The target is a bacterial putative RNA 2'-phosphotransferase, with the sequence: MKYAMVKSGRYMVHSVPKKLLKQPAIPPIALYHGTSPELARIILKDGLLPMRRQYVYLSIDIDTAIQVGRRKSNKPVLLQIETDGTMKNGTIFYRGNDIVWLANHISSEFIASHVQE

The starting design is an 85-residue minibinder: DLEKVYEKLERLAEKHLARVESEDARRIREVLREMRRLLEEGAMNAELFFRLFEEVEINGMIFPKFFKALDEIDDMIDEELEKEQ

Here is the predicted structure of the unmutated complex.
């Protein structure tokens, strides 16, 4: 596998396999993120940041996002991302696969709690 | 010890995905083979392990029990990253 240099958040890049490089793409208008109640409160204030990962992970599928949140809490919170405003604010989205989308960061102004019926 | 982390990850993938014939599961197995190759070649470090693990996470999100189990792997990788810092 051939390797390429990539950028990881604000840190200097490391060599990664080329097949792991992600291409920018236009996401659906809404994406979802599931997390713990504690982390959701922080995210709604400070935004969604990748920390040590290259990307934040987002889902087009509400059920997937809820199950992702169960990794962090038995009572996950679902957050909804408004992607059009996020892109206009300078964030680049990447397609991970058919249901997973990736972004570098998302401003809290485009993140809301999603109330599921 | 990245070899121990890999062995645990491999066992989780076998436990949850052995009979799954989806593109996501095939991609996870492909990434695991690359991790093994790099470990055998002595070419692995914690940062590269984490980058490959991210691909396992992305493709694993559709498998709820598997994805939840990855939290332990994430914790183990964090410990290895701190040793290299």

All structures and binding effects described here, however plausible, are computed rather than measured.

The binder's F50 rests against target R52 and R53, and its R51 against target Q54. What is the effect of F50M/R51E, both in helix 3?

The variant is a poorer predicted binder, so the starting design remains the parent, the best design so far and the basis of the next variant. M50 keeps only target R53, and E51 just grazes target L20 and Q54. Looser packing on this target loop is a likely cause, though either replacement could be responsible.

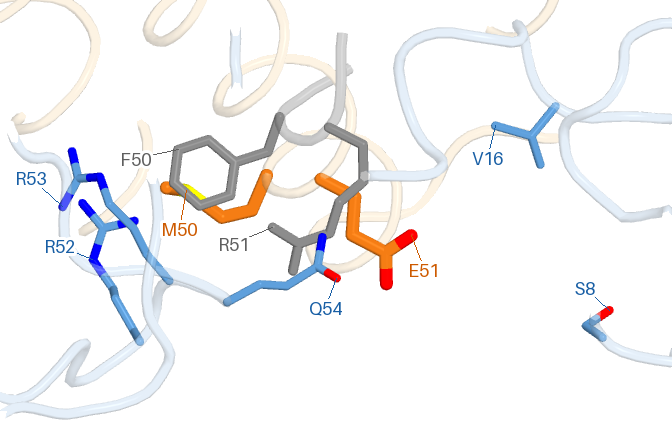
F50M/R51E near target R52, R53 and Q54, with old side chains in gray, new ones in orange and target residues in blue. Dashes in these pictures mark polar contacts in a single prediction; the description keeps to bonds found in a majority of the models.

F53, also in the binder's helix 3, has only marginal contact with target R53. How does F53D fare?

Predicted affinity decreases sharply. D53 forms a salt bridge with target R53, but binder E57 loses its hydrogen bond to target Y57. The phenylalanine may support the binder's own fold, a job poorly suited to a small, charged residue that is also weak at forming helices.

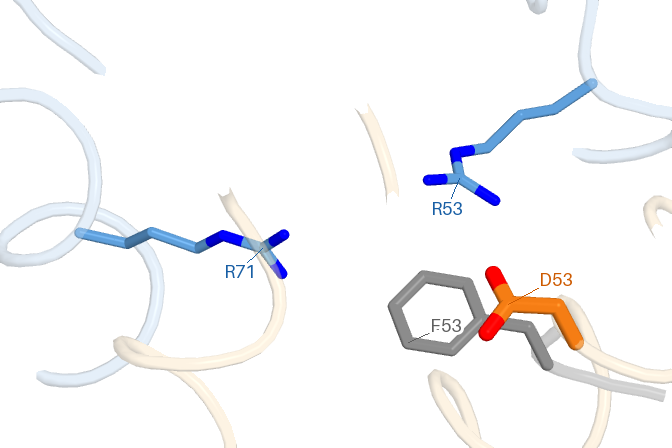
F53D beside target R53 and R71.

Binder F50 lies against target R52 and R53, while D78 in helix 4 just reaches target R52. What follows from F50M/D78E?

The predicted effect is negative. The longer E78 lies along target R52 and forms a salt bridge with it, but M50 retains only a faint contact with that arginine. Both variants containing F50M fall behind, which suggests, without isolating it, that a flat ring suits these arginines better than a flexible chain.

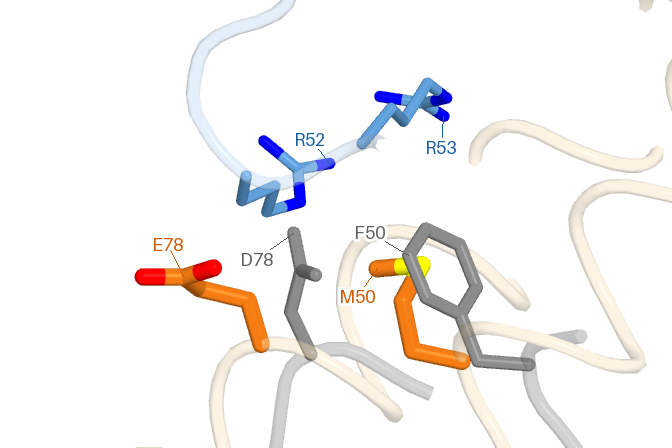
F50M/D78E with target R52 and R53.

Binder E54 contacts target R53 and hydrogen bonds to the backbone and side chain of target Q54. Binder M61 sits among target Y57, T64, V68 and V100. What does E54W/M61Y do?

It comes out far behind in the prediction. The binder cannot be placed reliably, so its new contacts are unknown. Tryptophan cannot reproduce the carboxylate's hydrogen bonding, and tyrosine may be too rigid for the methionine's niche; either could explain the result.

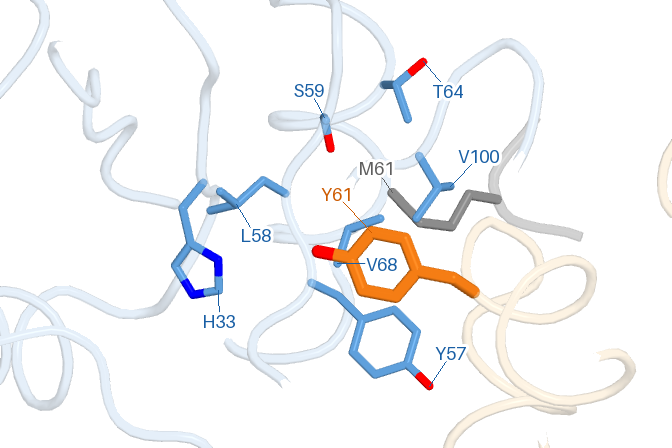
M61Y among target Y57, T64, V68 and V100.

Binder R51 leans on target Q54, and binder F53 skims target R53. How does R51H/F53D compare with the parent?

It is a much poorer predicted binder, and no dependable arrangement of the complex emerges. Since F53D alone carries a large penalty, it may be enough to account for this one, leaving the histidine's effect unclear.

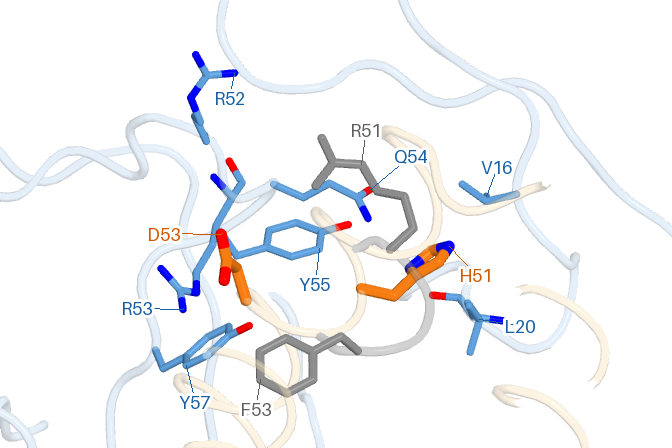
R51H/F53D laid onto the parent's pose, near target R52, R53 and Q54.

K68, in the binder's helix 4, makes glancing contact with target R70 and R71. What happens with K68Q?

Predicted affinity increases, and this variant becomes the parent. Q68 hydrogen bonds to the backbone of target Q67 and settles against target R70 and R71. Removing a positive charge beside two arginines probably lets the side chain approach, while the neutral amide can still donate a hydrogen bond.

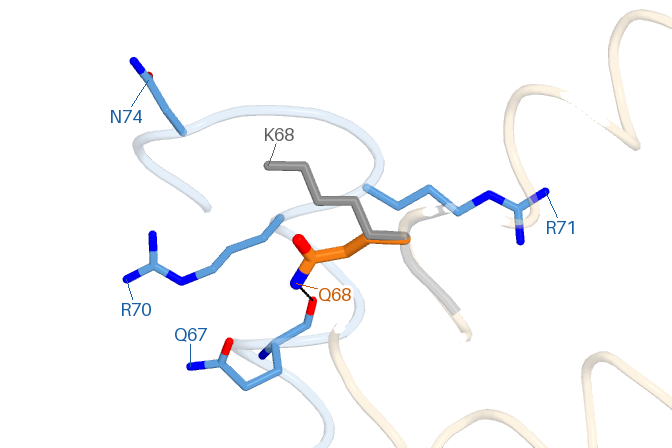
K68Q with target Q67, R70 and R71.

F63, in the binder loop between helices 3 and 4, has no consistent contact with the target. Does F63Y make a difference?

Predicted binding is essentially unchanged, and the replacement is not kept. Y63 also stays clear of the target, so its added hydroxyl presumably has little to offer. Elsewhere, binder R51 gains a hydrogen bond to the backbone of target R52, without evident benefit.

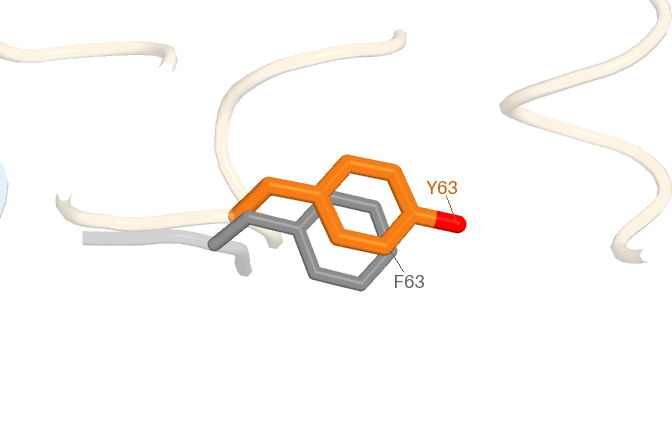
F63Y, with no target residue near enough to be drawn.

L70, in the binder's helix 4, only brushes target R71. What is the result of L70H?

It is predicted to impair binding severely. H70 touches target R71 just as lightly, but binder Q68 loses its contacts with target Q67, R70 and R71, even as binder D78 gains one with target R52. The leucine may help seat helix 4 against the binder's core, so a polar replacement could disturb its neighbors.

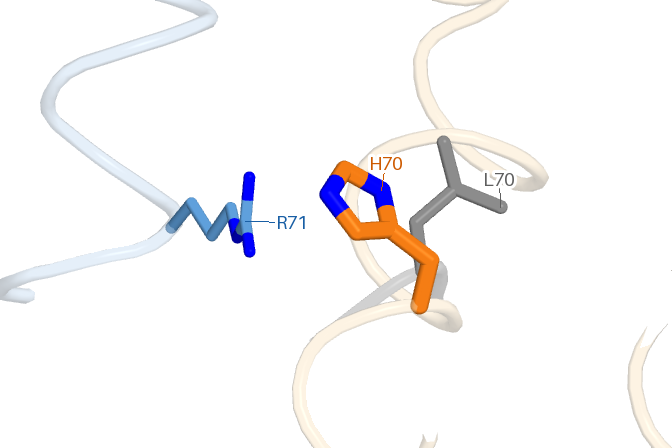
L70H next to target R71.

In the current parent, binder R51 lies against target V16, and binder L70 is at the edge of target R71. Where does R51G/L70E land?

It comes out far behind in the prediction. G51 has no lasting target contact, and E70 forms no salt bridge with target R71. The binder shifts, and its D74 loses a salt bridge to that arginine. Glycine may loosen helix 3, and a charge at position 70 would fit the suspected core disturbance, but the two cannot be separated.

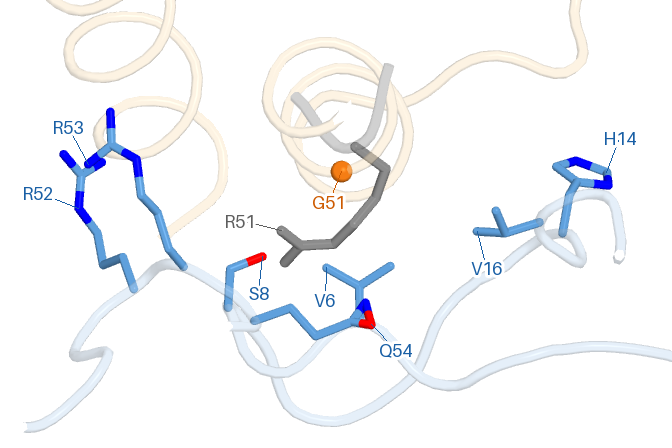
R51G near target H14, V16, R52 and Q54.

Binder E57 forms salt bridges with target R53 and R71, and both rests on and hydrogen bonds to target Y57. Binder M61 contacts target Y57, V68 and V100. What comes of E57W/M61N?

The predicted effect is strongly negative, and the modelled complex is too uncertain for contacts to be read. The pair removes a charge between two arginines and puts a polar amide at a hydrophobic patch, either of which could undermine the center of the interface.

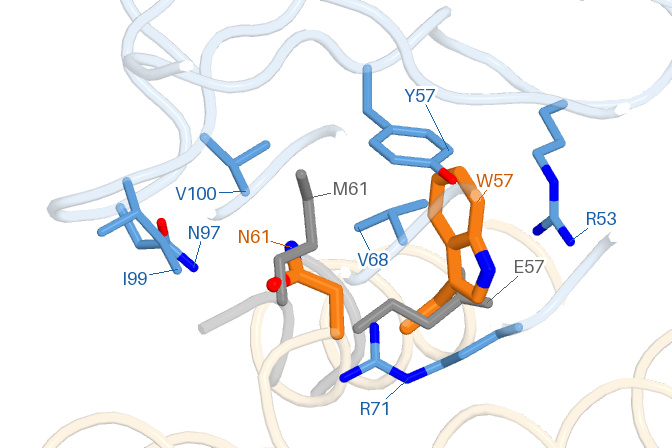
E57W/M61N with target R53, Y57, V68, R71 and V100.

The ring of binder F50 lies against target R52 and R53. How does the design respond to F50D?

Predicted affinity decreases greatly. D50 forms salt bridges with both arginines, yet the binder shifts, and packing is lost between its E57 and target Y57 and between its I58 and target V100. As the methionine variants suggest, this position seems to need a broad ring, for which complementary charge is no substitute.

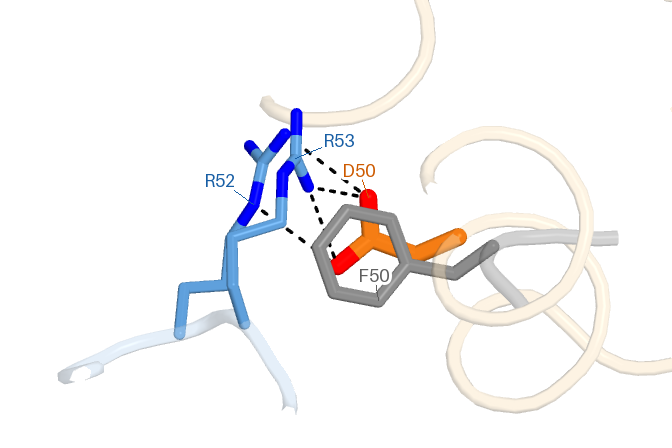
F50D beside target R52 and R53.

Binder L52 in helix 3 lightly touches target P17 and L20, while binder L81 in helix 4 has no regular target contact. What does L52Y/L81M bring?

The variant is a better predicted binder and becomes the parent, with K68Q retained. Y52 presses against target P17 and L20, and M81 reaches target R52. Binder R51 also gains a hydrogen bond to the backbone of target R52. The longer side chains probably fill gaps at the interface's edges, though neither can be credited alone.

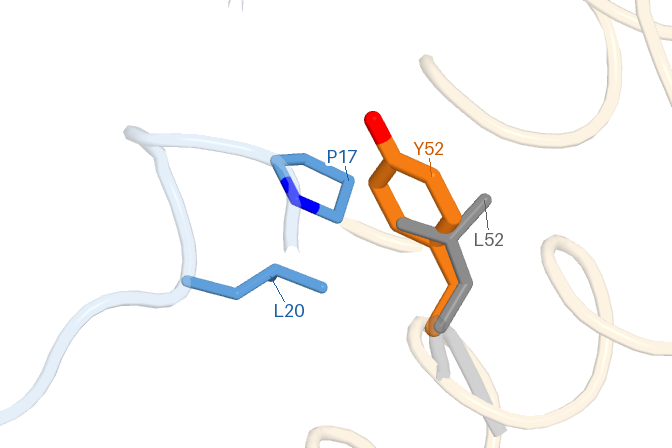
L52Y with target P17 and L20.

I62, in the binder loop after helix 3, now makes slight contact with target I99. What is the effect of I62T?

It is predicted to impair binding greatly. T62 has no persistent target contact, and the binder adopts a different pose. The loss of so small a contact hardly explains this; perhaps the hydrophobic isoleucine helps shape the loop.

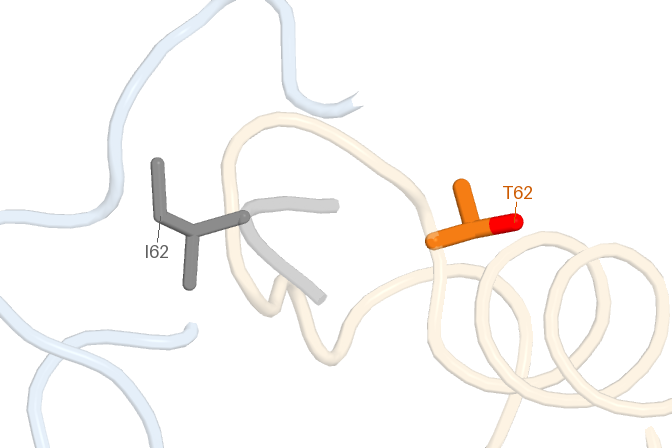
I62T with the parent laid onto the variant's pose, and no target residue near enough to be drawn.

Binder D78 still just grazes target R52. How does D78E fare alone, in the present parent?

The predicted effect is about neutral, and D78 stays. E78 makes no stable target contact, so the salt bridge seen with F50M/D78E does not recur, possibly because binder M81 now lies against target R52.

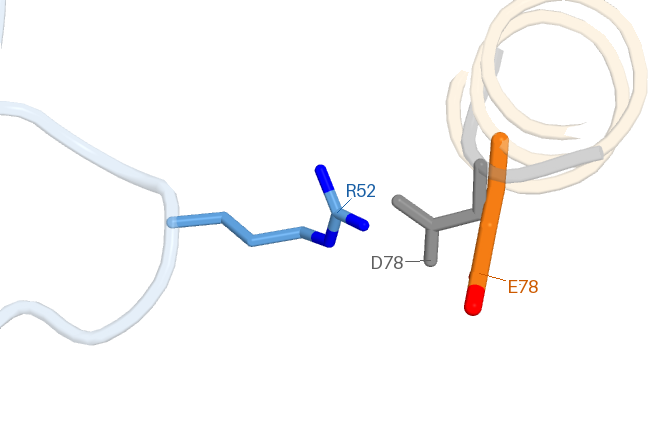
D78E near target R52.

Binder E57 bridges target R53 and R71 while hydrogen bonding to target Y57. What happens with E57N?

The variant is a far poorer predicted binder. N57 scarcely reaches target R53 and Y57, both salt bridges vanish, and binder R51 and E54 lose contacts with target Q54. Polarity alone appears insufficient, as the shorter, neutral amide lacks both the reach and the charge of glutamate.

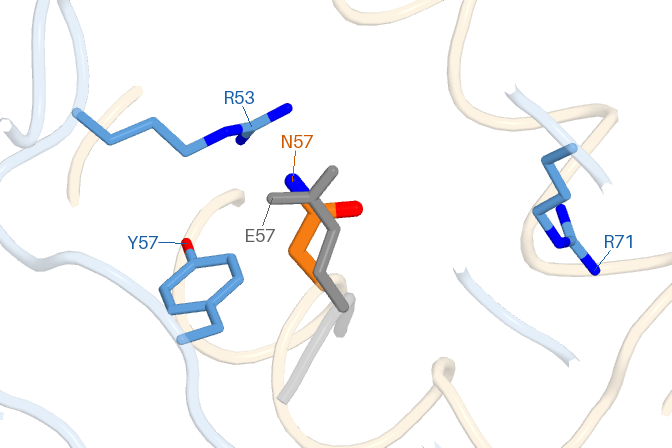
E57N among target R53, Y57 and R71.

Besides making those polar contacts, binder E57 lies against target Y57. What does E57I do?

Predicted affinity decreases steeply. I57 keeps the packing with target Y57 but makes neither the salt bridges nor the hydrogen bond, and binder F50 and R51 lose contacts with target R52. Taken with the other replacements here, this points to the carboxylate as the important feature.

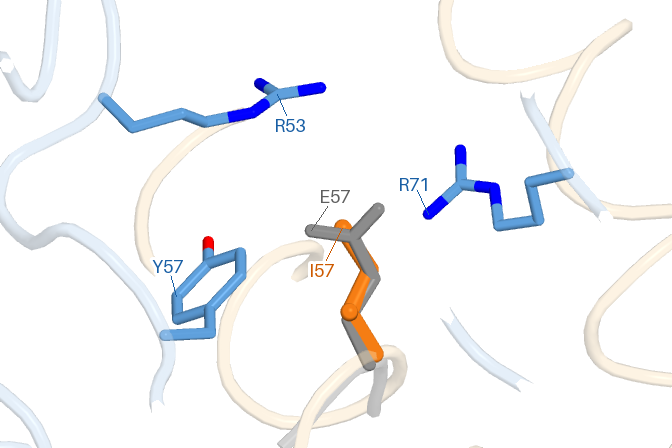
E57I with target R53, Y57 and R71.

Binder A18 sits in a loop without sustained target contact. Binder R51 now rests against target H14 and Q54 and hydrogen bonds to the backbone of target R52. How does A18S/R51M compare?

It comes out behind in the prediction. S18 remains off the target, and M51 brushes several target residues, including H14, V16 and Q54, without settling on any. Losing the arginine's packing and hydrogen bond is the likelier cause, although an effect of A18S cannot be excluded.

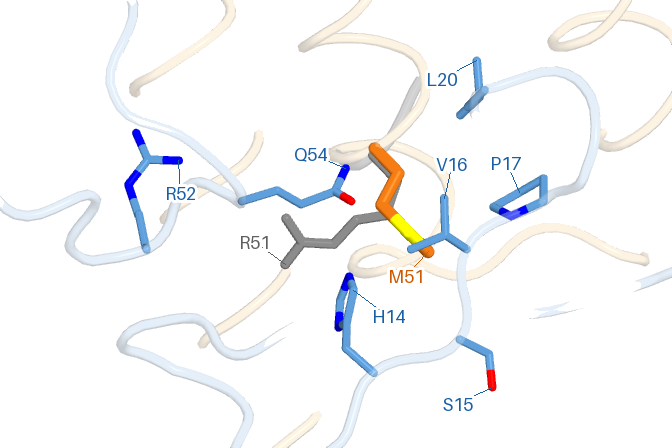
R51M near target H14, V16, R52 and Q54.

The best design overall carries L52Y/K68Q/L81M and is a far better predicted binder than the start, with a confidently modelled interface. Its sequence is: DLEKVYEKLERLAEKHLARVESEDARRIREVLREMRRLLEEGAMNAELFFRYFEEVEINGMIFPKFFQALDEIDDMIDEEMEKEQ

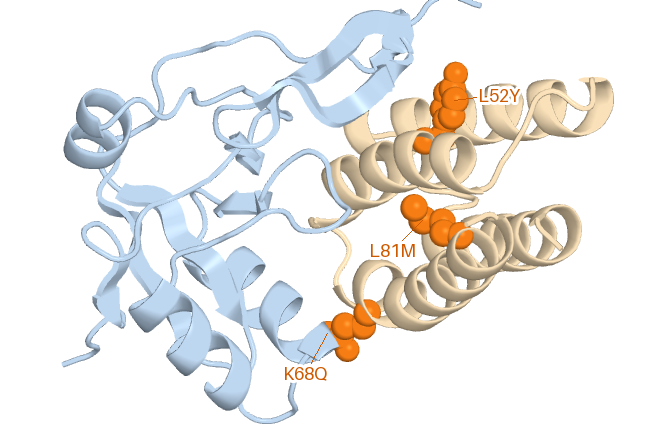
The final complex, with the target in pale blue, the binder in pale orange and the side chains of L52Y/K68Q/L81M as orange spheres.

The predictions favor a binder that meets target R53 and R71 with well-placed acids. The clearest case is glutamate at binder position 57, accompanied in the model by D71 and D74. Nearby, binder E54 hydrogen bonds to target Q54, and the hydrophobic I58 and M61 of the binder cover the patch around target Y57 and V100, though their individual contributions are not isolated.

Around this center, the predictions favor an aromatic ring at binder position 50, a neutral amide over lysine at 68, and tyrosine at 52 paired with methionine at 81. Arginine at 51 seems worth keeping, although it is only ever replaced alongside another residue. They disfavor removing the charge at 57, or putting polar residues in place of binder F53, I62 and L70, which hardly touch the target yet may hold the binder in shape. They also disfavor trading a hydrophobic residue for an acid simply because a target arginine is near: at binder positions 50 and 53, new salt bridges come with much lower predicted affinity.